The target is a nuclear transport factor 2 family protein from Actinomycetes.

Target sequence: MSENTTAGTWPPAPANGMVGDIVFEAAALATPIVGVEPVQALMKAVSGLYARLELGPETVDGVTTYFQWEATLPSGTEVKGATVMTRNADGLLEHVAVHQRPLNALHEFSTSLGERLQGVPGIDPSIFYQGA

Starting minibinder sequence: SEERYRRYLEFIAEIEELERRIREVLREGGGSPEARAEVQRLKAQIDAVIMEIYMLFPASEVEAFERQ

Backbone model:
């Protein structure tokens, strides 16, 4: 078993673009995920969950960036969302908040995301909707 | 930095390859339902790459890179 400890000590900017204690919040998560490695794992899992994804343009206001998006899940369920990103003075991403609707799509998405992230260090499986 | 620029270009190259695959699918399959579904899937992959760019690179850095 590999005990590669570099996974929890990502290089600082500019290599990873994130602060080491980056916080990721989302409607699909009961509590935030913290740390570069689990956040990167989550971003990769999310990128594989859409049958259709369309991003709106970024709007920047100071250290905060906003964009809206639309998606279709493989089931055909439609999703709309907005993402808010906050960077520190050095341009490193420190916080992400993801909002989305409607509730049934959020349920389906959270369940699927939890399944993809089983066993990932730093991600507590209880933060995902358990499905019905 | 040069490392971040190289990483950015890797994302761009991935997008360009996906765009090339879309053109191939359209050329080979025309307007068939199977071809349209594959094109939609490839477009979703492009937007997923763009989403990673949004998160990893501030807009000002992307603008600077695009002036290269």
């Amino acid at each position: 078993m590999s005990e590669n400890t570099t996974a929890g000590t990502w290089p600082p900017a500019p290599a990873n673009g994130m602060v080491g204690d980056i916080v990721f919040e989302a409607a699909a998560l009961a509590t935030p995920i913290v740390g570069v490695e689990p956040v990167q794992a989550l971003m990769k899992a999310v990128s594989g969950l859409y049958a259709r994804l369309e991003l709106g343009p970024e709007t920047v206001d100071g250290v905060t960036t906003y964009f809206q998006w639309e998606a279709t899940l493989p089931s055909g369920t439609e999703v709309k969302g907005a993402t808010v990103m906050t960077r520190n003075a050095d341009g490193l991403l420190e916080h992400v908040a993801v909002h989305q609707r409607p509730l049934n799509a959020l349920h389906e998405f959270s369940t699927s995301l939890g399944e993809r992230l089983q066993g990932v260090p730093g991600i507590d499986p209880s933060i995902f909707y358990q499905g019905a | 930095s040069e490392e971040r620029y190289r990483r950015y270009l890797e994302f761009i190259a991935e997008i360009e390859e996906l765009e090339r695959r879309i053109r191939e699918v359209l050329r080979e399959g025309g307007g068939s339902p199977e071809a349209r579904a594959e094109v939609q899937r490839l477009k979703a992959q492009i937007d997923a790459v763009i989403m990673e760019i949004y998160m990893l690179f501030p807009a000002s850095e992307v603008e600077a890179f695009e002036r290269q």

All structures and effects described here come from computation, not from experiment.

What does the mutation Pro58Glu do to the starting binder?

Prediction: It greatly diminishes binding. The binder's loop proline rests against target Arg87 and Gly91, whereas the glutamate meets target Gln68 in a different binding pose. The proline may help hold the loop in place.

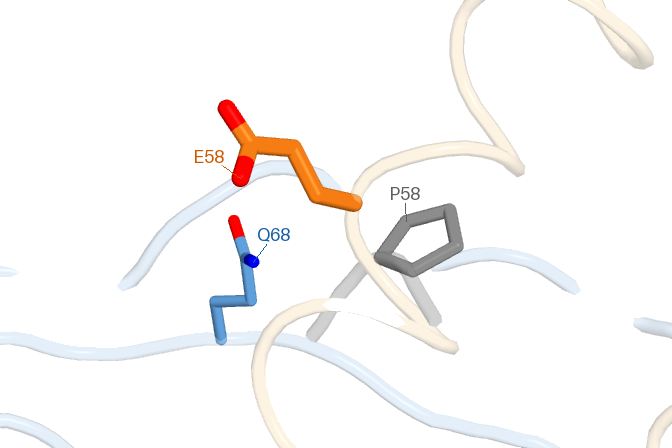
Pro58Glu near target Gln68, with the old binder laid onto the new pose, the old side chain gray, the new one orange and target residues blue. In every panel, a dashed line is a polar contact in that particular model; the text goes by what most predictions agree on, which may be fewer bonds.

How does Ala44Leu, in the binder's second helix, affect binding?

Prediction: Binding drops sharply. The alanine lies against target Arg52, and with leucine no reliable complex emerges. The helix probably sits too close to the target's strand to accommodate a larger side chain.

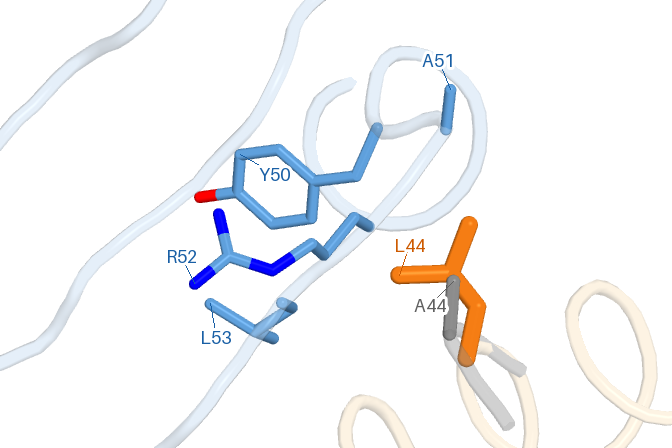
Ala44Leu with target Tyr50, Ala51, Arg52 and Leu53.

What follows from Arg4Met, in the first helix?

Prediction: This candidate greatly diminishes binding. The arginine hydrogen-bonds to the backbone of target Pro14, which a methionine side chain cannot do, and the binder's placement becomes uncertain. That bond may help tether the helix to the target's loop.

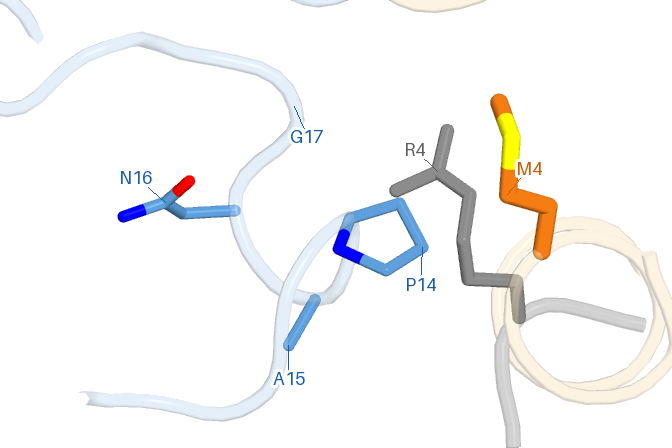
Arg4Met with target Pro14, Ala15, Asn16 and Gly17.

What is the effect of Met51Ala, in the second helix?

Prediction: Binding is much diminished, and no dependable pose is found. The methionine touches target Phe67, and alanine is probably too short to cover this hydrophobic surface. The starting design remains the parent sequence.

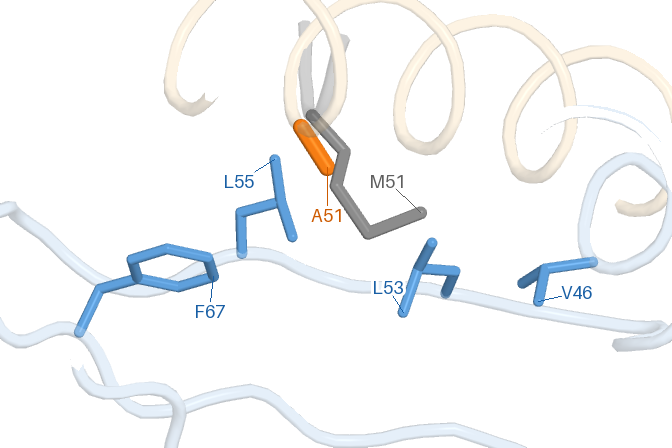
Met51Ala with target Val46, Leu53, Leu55 and Phe67.

How does Tyr54Arg, further along that helix, fare?

Prediction: It boosts binding and becomes the parent sequence. Like tyrosine, arginine lies against target Leu55, Glu58 and Phe67 and hydrogen-bonds to the backbone of target Gly56, while its own backbone bonds to target Arg87. Its positive charge may suit the nearby Glu58, although no salt bridge is seen. Binder Met55 also gains contact with target Phe24, and binder Leu56 with target Asn16.

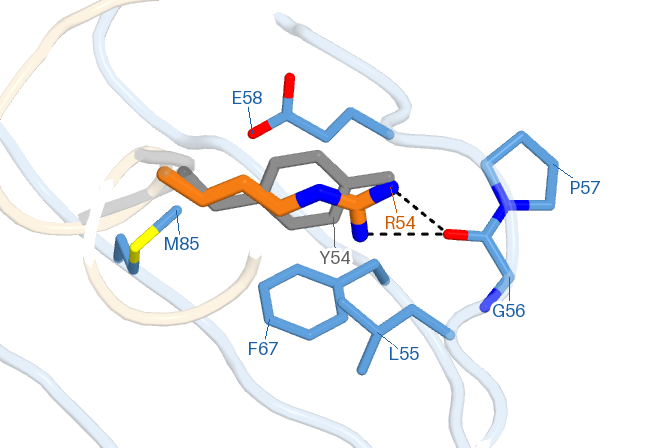
Tyr54Arg with target Leu55, Gly56, Glu58 and Phe67.

What happens when Glu2Ala, Glu3Arg, Ala48Asp and Phe57Met are combined?

Prediction: Together they greatly diminish binding. Binder positions 2 and 3 have no stable contacts before or after. Asp48 keeps alanine's contact with target Ser47 and adds hydrogen bonds to it and to the backbone of target Gly48. The loop residue Met57 bonds through its backbone to target Arg87, which phenylalanine only grazes. The pose shifts, however, so extra hydrogen bonds need not mean a better fit. No single mutation can be blamed.

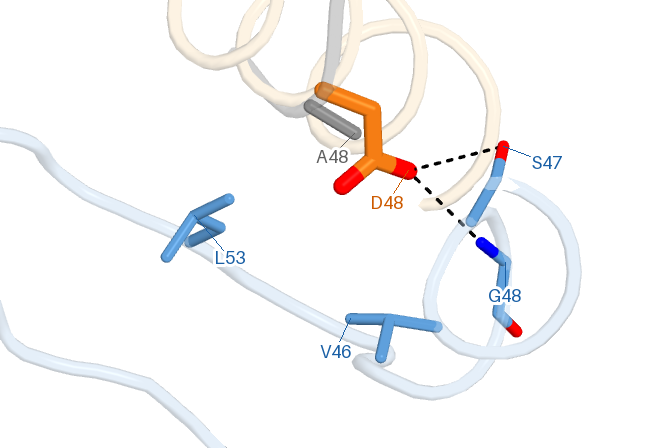
Ala48Asp with target Val46, Ser47, Gly48 and Leu53.

What does Ser1Gln do at the binder's N-terminus?

Prediction: Binding is essentially unchanged. Neither residue holds a lasting contact with the target. Binder Glu10 newly touches target Thr6, to no evident benefit, and the mutation is not kept.

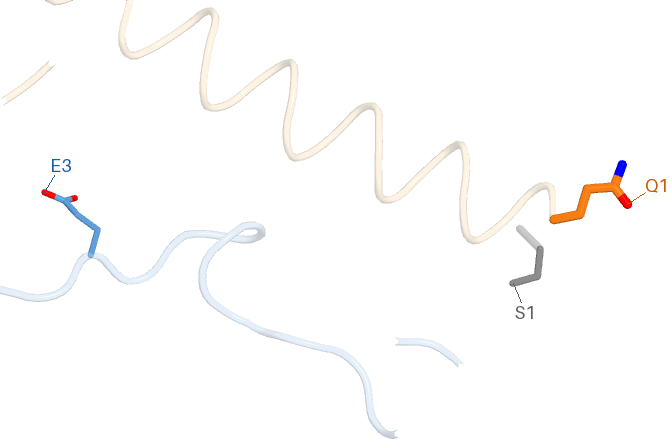
Ser1Gln near target Glu3.

And what about Ser1Tyr at the same position?

Prediction: Binding falls steeply. Tyrosine has no stable contact with the target either, so the contacts leave this loss unexplained.

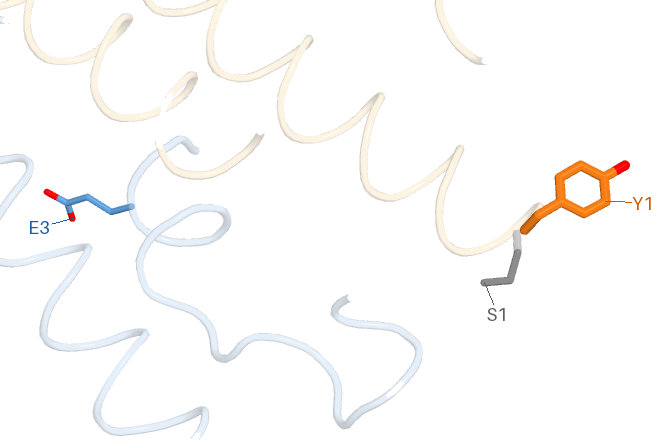
Ser1Tyr near target Glu3.

How does the binder respond to Asp47Ala, in the second helix?

Prediction: The mutation boosts binding and joins Tyr54Arg in the parent sequence. Both residues lie against target Leu53 and Leu55, so the likely benefit is the removal of a charge from a hydrophobic surface. Binder Met51 gains contact with target Phe67. The improvement comes even though binder Leu56 leaves target Asn16 and binder Arg7 approaches the like-charged target Lys44.

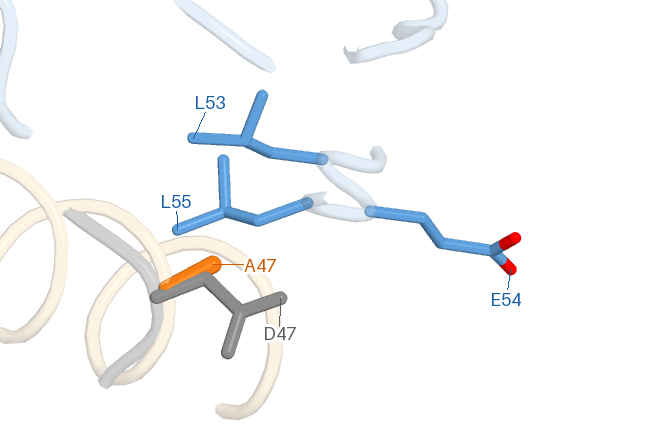
Asp47Ala with target Leu53, Glu54 and Leu55.

What comes of Glu10Asp, in the first helix?

Prediction: Binding stays about level. Neither acidic side chain engages the target consistently in this comparison, so shortening it seems to matter little. The parent sequence stands.

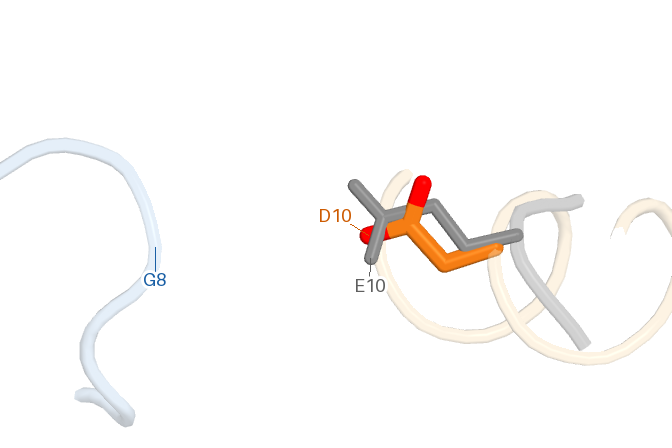
Glu10Asp near target Gly8.

What does Met51Ile do in the second helix?

Prediction: It boosts binding and is carried forward. Isoleucine keeps methionine's contacts with target Leu55 and Phe67 and adds target Met43. Given the alanine result, this site appears to need hydrophobic bulk, with the branched shape fitting better.

The neighbors rearrange too. Binder Glu52 leaves target Met43 to touch and hydrogen-bond with target Trp10, binder Met55 trades target Met85 for Met18, and binder Arg7 is no longer close to target Lys44.

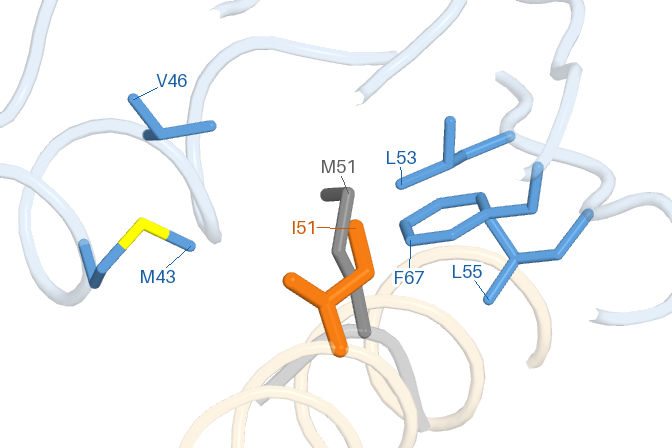
Met51Ile with target Met43, Val46, Leu53, Leu55 and Phe67.

How do Arg7His, Met55Asn, Leu56Met and Phe57Leu act together?

Prediction: They greatly diminish binding, leaving no trustworthy pose. In the parent sequence, Arg7 hydrogen-bonds to the backbone of target Thr9 and touches Pro11. Binder Met55 nestles among target Met18, Phe24, Met43 and Leu93, binder Leu56 meets target Trp10, Asn16 and Met18, and binder Phe57 grazes target Arg87. Putting polar asparagine into the hydrophobic pocket of Met55 is a plausible cause, but this candidate does not isolate it.

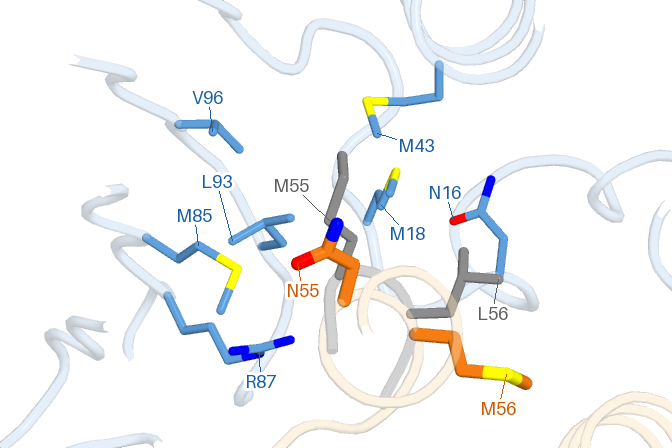
Met55Asn and Leu56Met, laid onto the parent sequence's pose, with target Asn16, Met18, Met43, Met85, Arg87 and Leu93.

What is the result of Arg4Ala, Glu10Asp, Glu14Met and Gln40Lys?

Prediction: The set diminishes binding. In the first helix, Ala4 loses arginine's hydrogen bond to the target backbone, now at Ala15, and Met14 loses glutamate's contact with target Thr6. Binder position 10 stays unengaged, and Lys40, like glutamine, only brushes target Ala51 and Arg52. Binder Ile51 also loses target Met43, and binder Glu52 loses target Trp10. The result agrees with Arg4Met in suggesting that the arginine matters, though the other mutations may contribute.

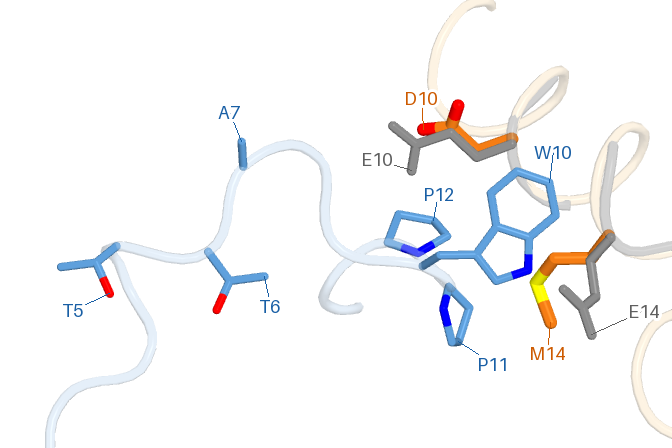
Glu14Met and Glu10Asp with target Thr5, Thr6, Ala7, Trp10 and Pro11.

What does Glu63Ala change in the third helix?

Prediction: Binding is about the same. This position makes no steady contact with the target as either residue, and the mutation is not retained.

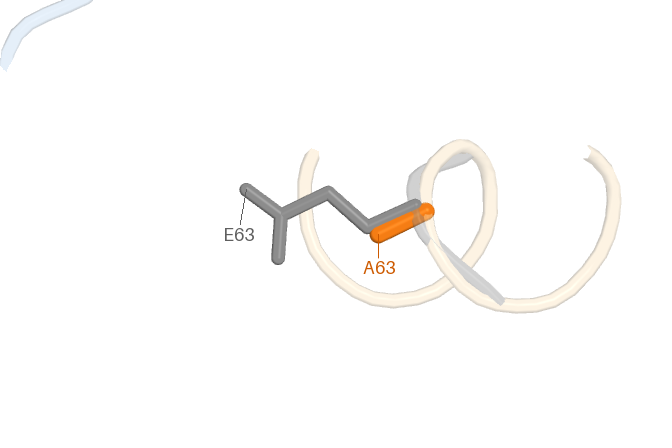
Glu63Ala, with no target residue near enough to be drawn.

How does Gln40Glu, in the second helix, compare with the parent sequence?

Prediction: It neither boosts nor diminishes binding appreciably. Glutamine skims target Ala51 and Arg52, while glutamate lies near the like-charged target Glu54. This peripheral position seems to tolerate the charge, and the parent sequence is unchanged.

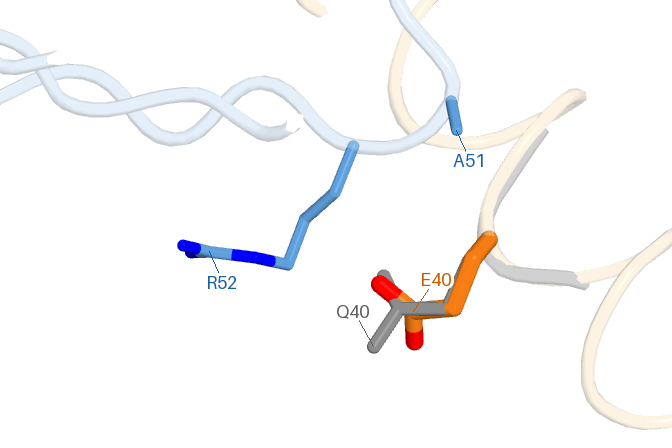
Gln40Glu with target Ala51 and Arg52.

What happens with Ala47Ile, in the same helix?

Prediction: Binding is greatly diminished. Isoleucine still touches target Leu53 and Leu55, but binder Ala44 loses target Arg52, and binder Ile51 loses target Met43 and Phe67. The added bulk probably props the helix away from the target.

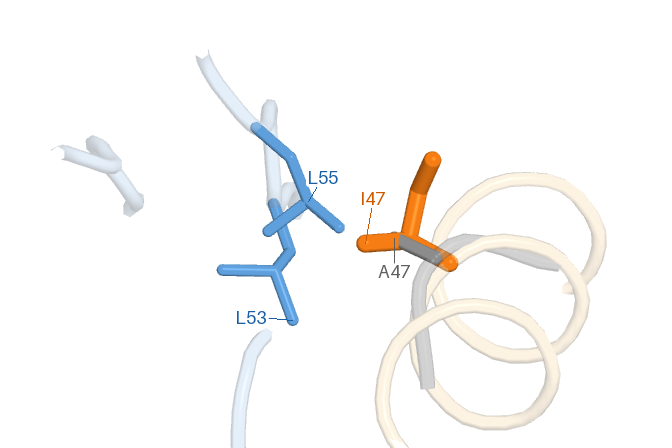
Ala47Ile with target Leu53 and Leu55.

How does Ala47Val fare?

Prediction: It too diminishes binding sharply. Valine keeps the contacts with target Leu53 and Leu55, yet binder Ala44, Ala48 and Ile51 lose target Arg52, Ser47 and Met43, respectively. Alanine outperforms aspartate, isoleucine and valine here, which suggests a tight site suited to a small, uncharged residue.

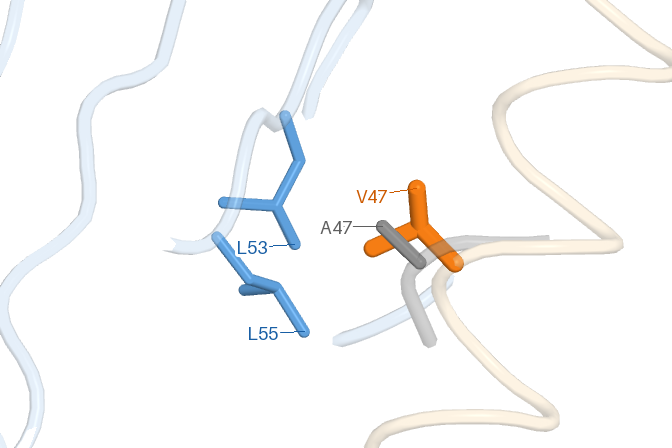
Ala47Val with target Leu53 and Leu55.

What do Gln40Glu, Ala48Val, Leu56Asn and Pro58Arg do in combination?

Prediction: They boost binding, and all four are kept. Glu40 brushes target Ala51 and Arg52 as glutamine does, and Val48 takes over alanine's contact with target Ser47. Asn56 only skims target Trp10, Asn16 and Met18, where leucine sits more firmly, and also grazes target Gly17 and Arg87. Arg58 retains proline's contact with target Arg87, so proline is not indispensable. Elsewhere, binder Phe11 and Met55 gain target Trp10, and binder Glu52 regains target Met43.

Gln40Glu alone makes little difference, which points toward the other mutations, but their shares cannot be separated.

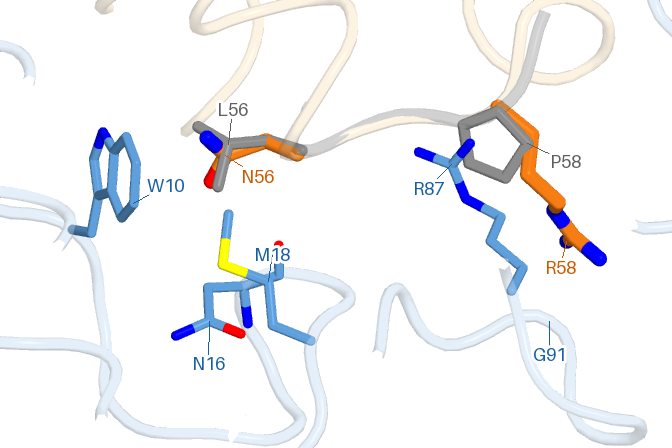
Leu56Asn and Pro58Arg with target Trp10, Asn16, Met18, Arg87 and Gly91.

This candidate is the best design overall. It carries Gln40Glu, Asp47Ala, Ala48Val, Met51Ile, Tyr54Arg, Leu56Asn and Pro58Arg, and is predicted to bind far better than the starting design, with a confidently modelled interface.

Final sequence: SEERYRRYLEFIAEIEELERRIREVLREGGGSPEARAEVERLKAQIAVVIIEIRMNFRASEVEAFERQ

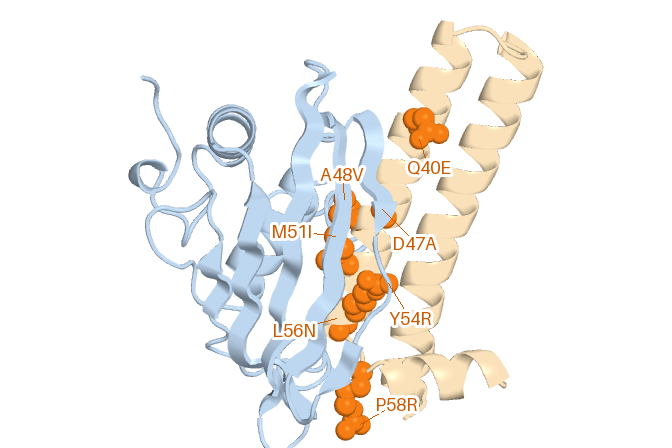
The whole final complex, with the target pale blue, the binder pale orange and the side chains that differ from the start as orange spheres.

For this target, the predictions favor a binder whose second helix lies close against a largely hydrophobic surface. Binder positions 44 and 47 do best as alanine, beside target Arg52, Leu53 and Leu55. Position 51 calls for a larger hydrophobic residue, with isoleucine the best tried against target Met43, Leu55 and Phe67. Arginine is preferred to tyrosine at 54, near target Gly56 and Glu58. Methionine at 55 fills the pocket around target Met18, Phe24, Met43 and Leu93, although it is never mutated alone.

Around this core, the modelled interface uses binder Arg4 and Arg7 to hydrogen-bond to the backbone of the target's N-terminal loop, binder Phe11 and Glu52 to contact target Trp10, and the backbone of binder residues 54, 55 and 57 to bond with target Arg87. Valine at 48, asparagine at 56 and arginine at 58 are supported only as a group.

The predictions argue against leucine at binder position 44, a negative charge or branched bulk at 47, alanine at 51, glutamate at 58 and replacing Arg4. Positions 10, 40 and 63 tolerate the single mutations tried, but tyrosine at position 1 shows that even a residue without steady contacts can diminish predicted binding.